# Mutating a minibinder against a Corynebacterium DUF4352 protein

The target was a DUF4352 domain-containing protein from Corynebacterium argentoratense, possibly just one domain of it. Its site combined loops, some rich in proline, with neighbouring strands. All structures and binding effects here were predicted, and none was measured.

Target sequence: MVVISGTIAATCLVACGDDSQDTSDTLVVTAQPTNPDNPDPAPFVAQQVEPIVAPTLYEPIHDPGLNVDWTLRGVSAAPIGGIVVHVDVKNLNESALPTDVVKATLKTTGYNGQSTNIEPLGEGQSGVQSGLDLPLGSGATTNLDFAFNTTVGNVNAAELQVGNVIFKGSLNI

Starting binder, 76 residues: SRNWIEIPDPKKFDKSKLKEGYEFDIKMKGYPIIYMAWVRKSGDKVSFEYYGYKDPLKTVSLDNVEKVAPSYGYKR

Predicted starting complex, target first:
């Protein structure tokens, strides 16, 4: 039996009332491919969380929104241009980690306190494929590259956001 | 960025790079998902051990692996 009184959607005016019950707790629901560990896989679910600043650059940091651990490994010059930031991910979900939730952004701060957003580079510009190329199995860890249009000397006062975690400081570790 | 090595026929695959305890990312046949796994050898047979969700340590035969890539960043 389907309740079809959804036409009262005009009562969306009432929704300007803040229904703090918040469906915002579950922002991304991603269907799962078939996998060898689970013949009936549950969907992947990401939670909306405020980004957290990692308390250290040298340990795995838990991402409560994606339910993964990120580990910063450092940077190197990319083969064609720019840099590669090396990050490991461990998937703590019961579901495979989708490729499209694995994203990183980079910015640097100059002497005047100004932040500069650093452009990500594609494989043609850098020689490496950024992010996750196939869904990552439950419990698995893998190495990730993220390419950016800068130099290794310019990331000693950086903010790298991977998922919901911000690694702040020198990426030259 | 993974250097995927396809395994279209496991009987003809050059196993010289698949040494006991070496770490590879693997994609199993029929499943579009990556696992990180360790090579296990028993005589001429090659398999991969990996952590799964419901069975924390699982094994898959080379015969059921579509492609492998060396695990970069962990092999130093």
């Amino acid at each position: 039996m389907v309740v079809i009184s959804g036409t009262i959607a005009a009562t969306c005016l009432v929704a300007c009332g803040d229904d703090s019950q918040d469906t915002s707790d579950t922002l991304v629901v991603t269907a799962q491919p078939t996998n060898p560990d689970n013949p009936d896989p549950a969907p992947f679910v990401a939670q909306q969380v405020e980004p957290i600043v990692a308390p250290t650059l040298y340990e795995p940091i838990h991402d409560p929104g994606l339910n993964v651990d990120w580990t910063l490994r450092g940077v190197s010059a990319a083969p064609i241009g720019g840099i590669v930031v090396h990050v490991d991910v461990k998937n703590l979900n019961e579901s495979a980690l989708p490729t499209d939730v694995v994203k990183a952004t980079l910015k640097t701060t100059g002497y005047n306190g100004q932040s500069t957003n650093i452009e990500p580079l594609g494989e043609g510009q850098s020689g490496v494929q950024s992010g996750l190329d196939l869904p990552l199995g439950s419990g698995a860890t893998t190495n990730l590259d993220f390419a950016f249009n800068t130099t290794v000397g310019n990331v000693n006062a950086a903010e790298l956001q991977v998922g919901n975690v911000i690694f702040k400081g020198s990426l030259n570790i | 960025s993974r250097n995927w090595i396809e395994i279209p026929d496991p009987k003809k695959f050059d196993k010289s790079k698949l040494k006991e305890g070496y770490e590879f990312d693997i994609k199993m046949k029929g499943y579009p998902i990556i696992y990180m796994a360790w090579v296990r050898k028993s005589g001429d047979k090659v398999s991969f051990e990996y952590y799964g969700y419901k069975d924390p340590l699982k094994t898959v035969s080379l015969d059921n692996v579509e492609k492998v890539a060396p695990s970069y960043g962990y092999k130093r």

Each step mutated the parent sequence, meaning the best design so far, and was compared with it. Mutations always refer to the binder.

## The central loop and its flanks

Step 1, Y35->E with K58->P, gave a much poorer predicted binder. On strand 2, Y35 had rested against target P36 and G137, while K58 on strand 4 lay against target D37. No reliable pose remained, perhaps because glutamate replaced a packing ring with charge, or because proline disrupted a strand.

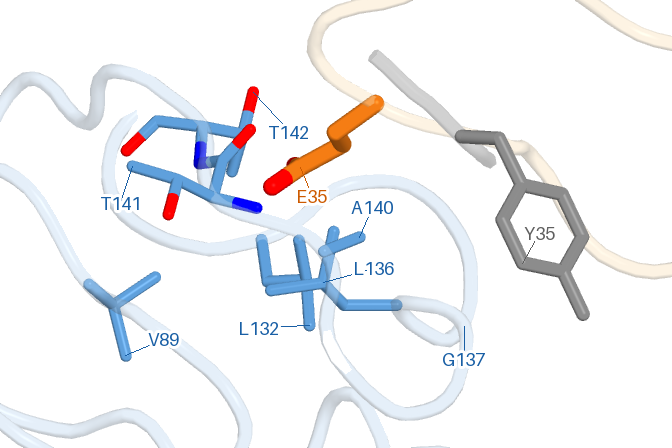
Y35->E laid onto the earlier pose near target L136, G137 and A140, with the old side chain gray, the new orange and target residues blue. These views use one predicted model apiece and draw its polar contacts as dashes; the description keeps to bonds found in a majority of the models.

Step 2 paired I34->W with Y35->F and was also a far poorer predicted binder. Loop residue I34 had nestled against target L134 and L136, hydrogen bonding backbone to backbone with P135 and G137. The variant could not be placed confidently. Tryptophan may have fitted badly, though Y35 also lost its hydroxyl.

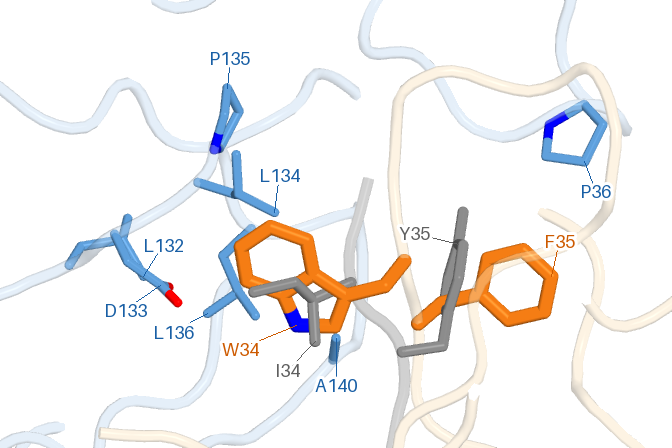
I34->W and Y35->F near target P36, L134 and L136.

In step 3, I34->Y and Y51->I made a much poorer predicted binder, again without a dependable pose. Y51, on strand 3, had only brushed target S138 and G139, so losing isoleucine's fit at 34 seemed the likelier cause.

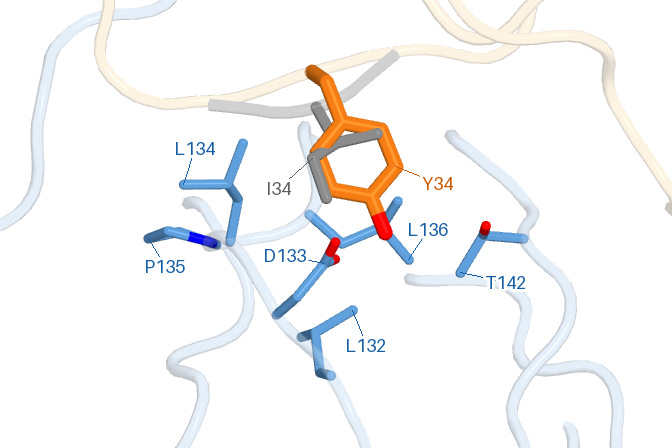
I34->Y near target L134, P135 and L136.

S1->Y and P32->S, in step 4, produced a far poorer predicted binder. S1 had touched target V128 and bonded through its backbone to D145, and loop residue P32 had leaned on target P33. Terminal bulk or a looser loop might explain why no convincing pose emerged.

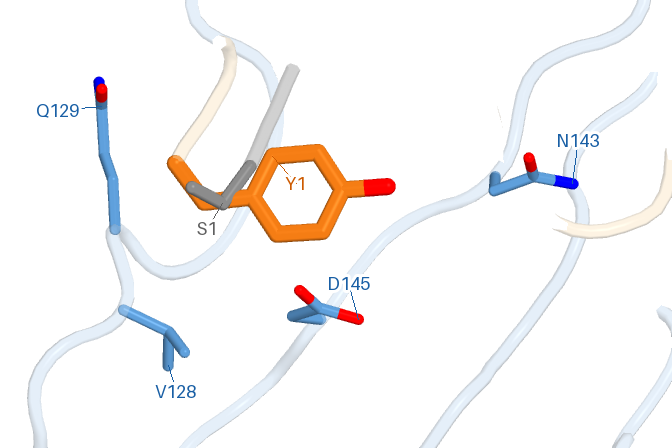
S1->Y near target V128, Q129 and D145.

## Strand 3 and the terminal loops

Step 5, Y50->F with S71->D, was a poorer predicted binder. On strand 3, F50 packed against target P36, which tyrosine had only grazed, while D71, like the serine, hardly reached target N143. The pose shifted, and binder Y31 traded packing on target T34 for a hydrogen bond to N35. These contacts left the decline unexplained.

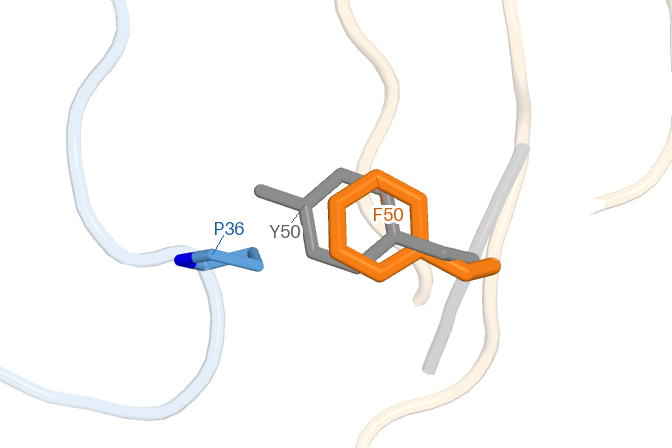
Y50->F beside target P36, with the old binder laid onto the new pose.

Combining Y50->F with Y74->R in step 6 gave a much poorer predicted binder. F50 made no lasting contact, and loop residue 74, previously free, just skimmed the like-charged target R73. The binder moved, and its M28 and Y35 both left target P36, a plausible cost.

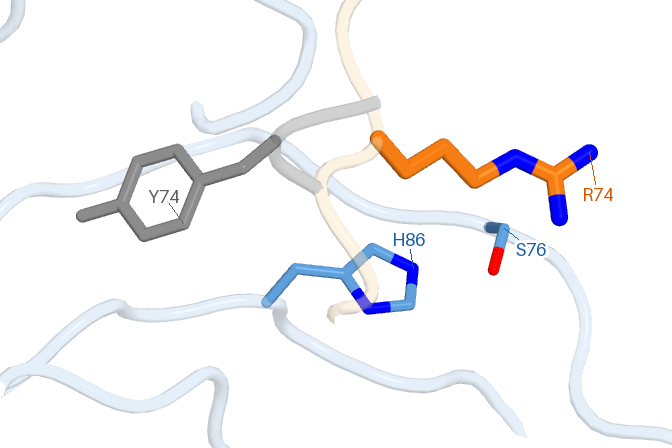
Y74->R near target S76 and H86, with the old binder laid onto the new pose.

Step 7 introduced R2->Y and K54->R, and the result was a far poorer predicted binder. K54 had no stable contact, but R2 had formed a salt bridge with target D133 and a hydrogen bond with T142. Removing that charge may explain the lack of a trustworthy pose.

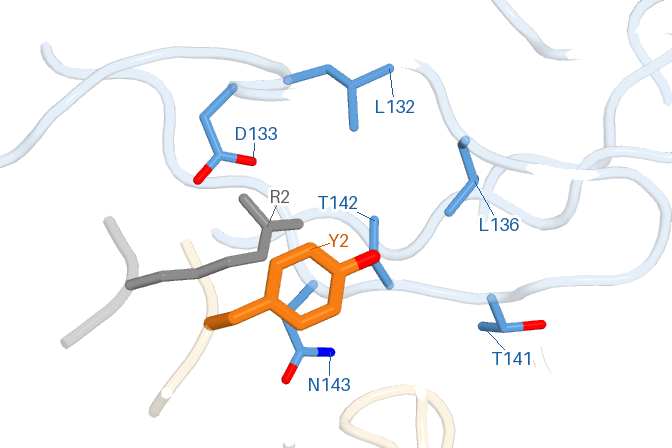
R2->Y near target D133 and T142.

With D25->A and Y31->F, step 8 was a poorer predicted binder. F31 kept the loop's packing along target T34, N35 and P36, but alanine on strand 1 could not replace aspartate's hydrogen bond to target T142. Binder M36 gained packing there, while S1 lost its bond to target D145.

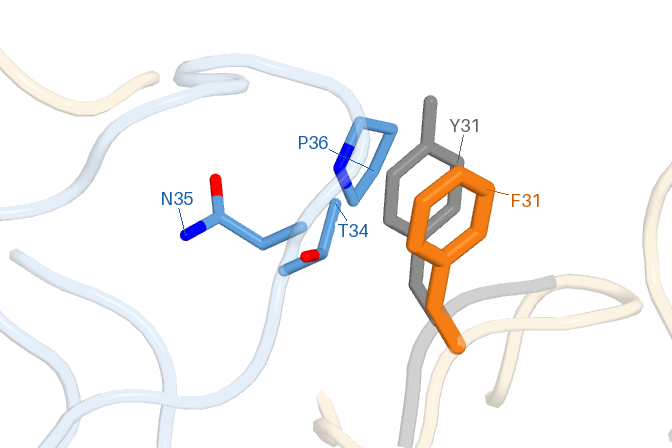
Y31->F beside target T34, N35 and P36.

Step 9, R2->I plus Y53->F, yielded a much poorer predicted binder. I2 touched target T142 but lost both of arginine's polar interactions. On strand 3, F53 gained a backbone bond to target D37 and packing on N38, while binder Y35 left target P36. The missing salt bridge was again a suspect.

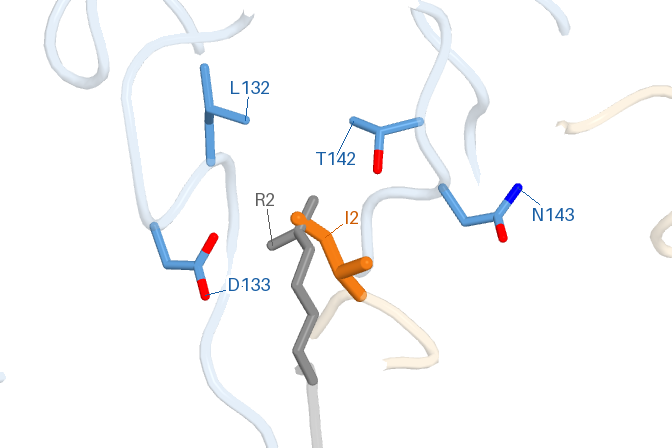
R2->I near target D133 and T142.

## Strands 3 and 4 and the neighbouring loops

Y50->R and Y51->L made step 10 a far poorer predicted binder, with no credible pose. Both tyrosines had been marginal contacts, so the interface offered little explanation; they may have supported the binder's own sheet.

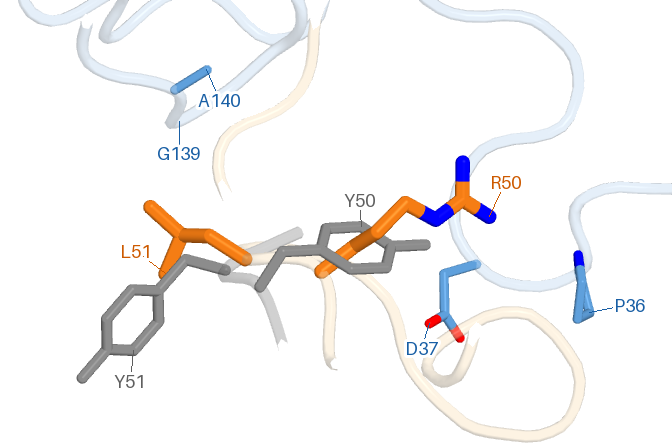
Y50->R and Y51->L near target P36, D37, G139 and A140.

Step 11, I34->D with K58->Y, was a much poorer predicted binder and had no well-defined pose. Aspartate probably suited target L134 and L136 badly, and tyrosine removed a positive charge beside target D37. Large rings and a small acid at 34 had now all accompanied steep declines.

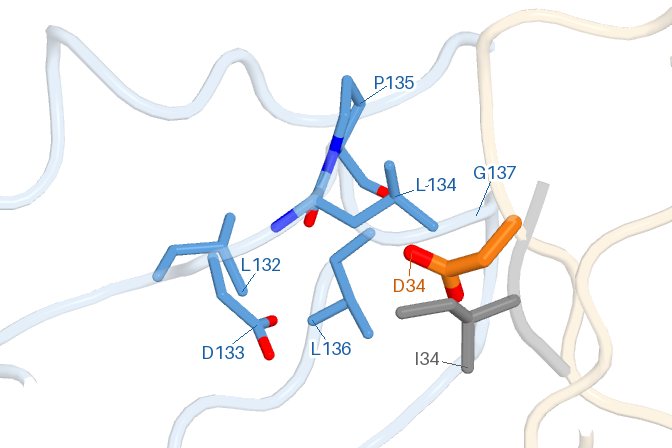
I34->D near target L134, P135 and L136.

A poorer predicted binder came from R2->K and Y31->F in step 12. Lysine kept the hydrogen bond to target T142 but not the D133 salt bridge, suggesting that arginine's reach and shape mattered beyond charge. F31 exchanged target T34 for D37, and binder Y35 swapped packing on target P36 for a hydrogen bond to N35.

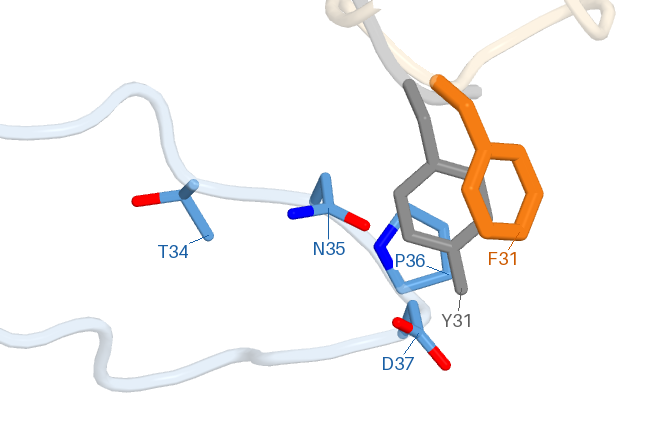
Y31->F near target T34, N35, P36 and D37.

Step 13, Y51->N with P56->E, gave a much better predicted binder and became the parent sequence. N51 only brushed target S138 through A140, and position 56 on strand 4 still had no persistent contact. Elsewhere, binder Y35 gained packing on target A140, Y53 on target N93, and S1 bonded to the target's Q129 backbone. Binder W4 lost its hydrogen bond to target D133, and I34 its packing on L136. A smaller residue at 51 or a proline-free strand may have improved seating, but neither was tested alone.

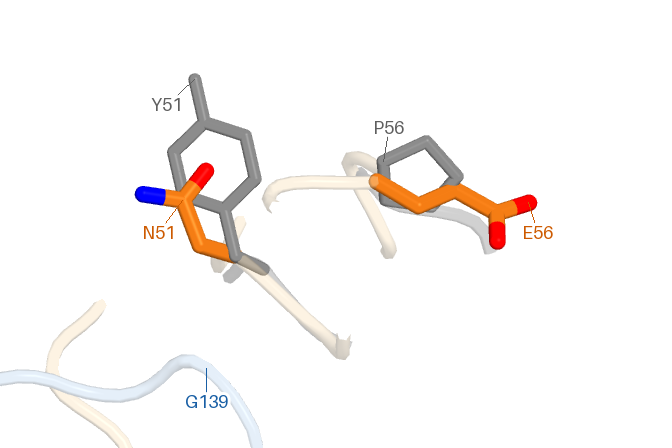
Y51->N and P56->E, shown with target G139.

In step 14, P32->E and the reversal N51->Y made a poorer predicted binder. E32 only skimmed target P33, where proline had packed. The new contacts with target Q129 and N93 vanished and W4's bond returned, consistent with a role for N51, although P32->E confounded the comparison.

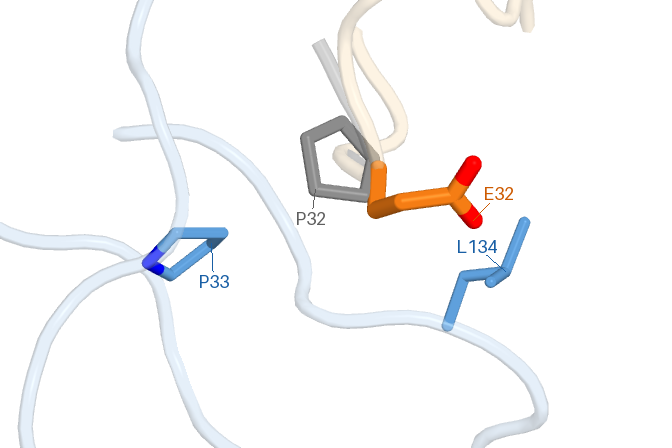
P32->E near target P33 and L134.

Step 15 combined P32->E with Y53->N and was likewise a poorer predicted binder. Packing at 32 faded again, and the short asparagine could not reproduce tyrosine's packing on target N93 and E94. Binder W4 regained its bond, but R2 stopped packing on target D133 and T142.

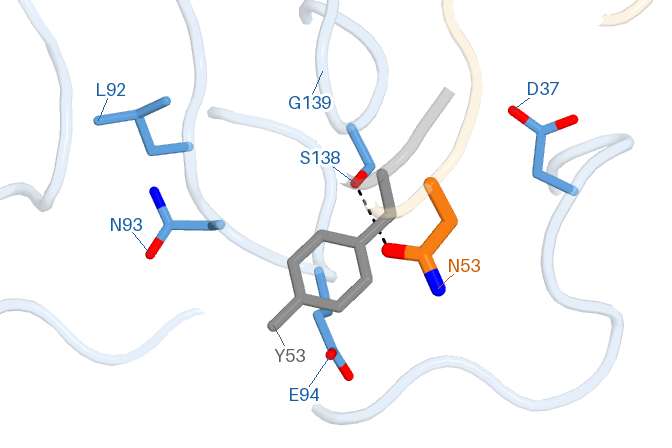
Y53->N near target N93, E94 and S138.

## The central loop, strand 1 and the periphery

I33->A and S71->V, in step 16, produced a better predicted binder, which became the parent sequence. A33 kept contact with target P135 and traded target P33 for T34, while V71 made no regular contact. Binder Y31 took over target P33 from binder P32, and W4 engaged target D133 and L134, though Y72 lost its backbone bond to target N143. Alanine may have let the loop settle, but its effect was not isolated.

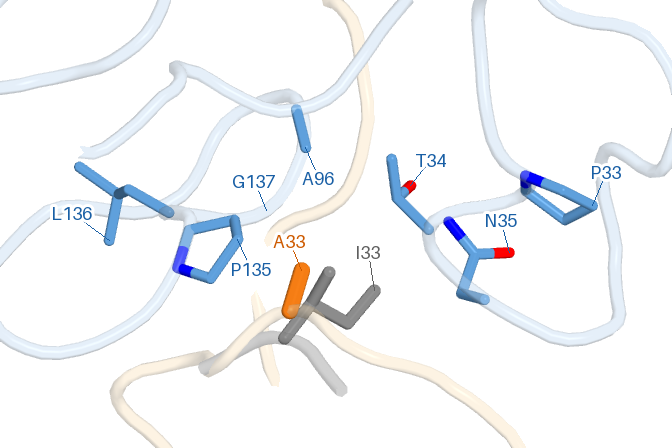
I33->A near target P33, T34 and P135.

Step 17, D25->N with K58->H, was an about equally good predicted binder, so the parent sequence stayed. N25 hydrogen bonded to target T142 and N143, where aspartate by then hardly touched. H58 replaced a salt bridge to target D37 with a hydrogen bond. Binder S1 switched partners and Y31 left target P33, so gains and losses apparently cancelled.

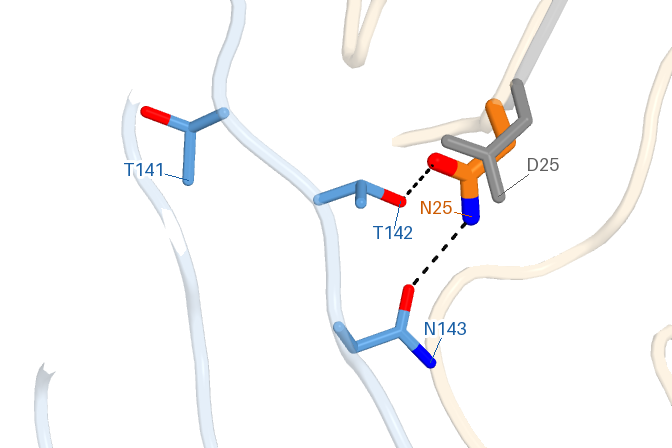
D25->N near target T141, T142 and N143.

## The whole interface

The best design came from step 16 and carried I33->A, Y51->N, P56->E and S71->V. It was a much better predicted binder than the start, with a confidently modelled interface.

Final sequence: SRNWIEIPDPKKFDKSKLKEGYEFDIKMKGYPAIYMAWVRKSGDKVSFEYNGYKDELKTVSLDNVEKVAPVYGYKR

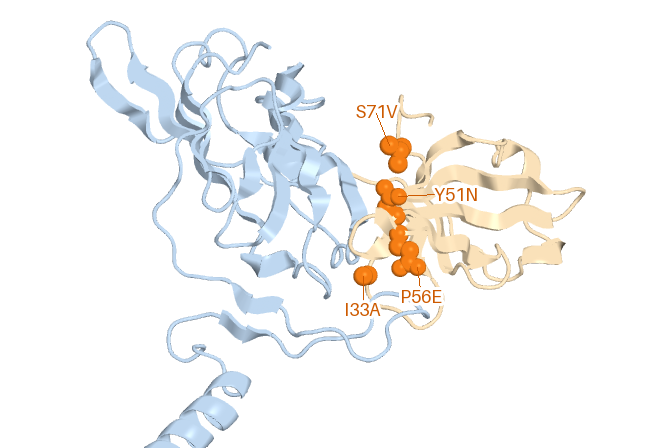
The final complex, with the target pale blue, the binder pale orange and side chains differing from the start as orange spheres.

Since mutations came in pairs, preferences at single positions remained inferences. The predictions favored isoleucine at binder position 34, against target L134 and L136, with its backbone bonded to P135 and G137. They favored tyrosines at 31 and 35 along the target loop around T34 and N35, supported by M28, with proline at 32 and a small residue at 33.

Around that centre, the preferred binder had serine at 1 beside target V128, R2 and W4 at target D133, and a ring at 53 against target N93 and E94. Y50 packed on target N35, while D55 and K58 formed salt bridges with target K90 and D37. N51 and E56 were favored together despite little direct contact.

The predictions argued against aromatic bulk or an acid at 34, charge at 35, and replacing R2, P32 or Y50. They also showed that extra hydrogen bonds did not necessarily make a better predicted binder.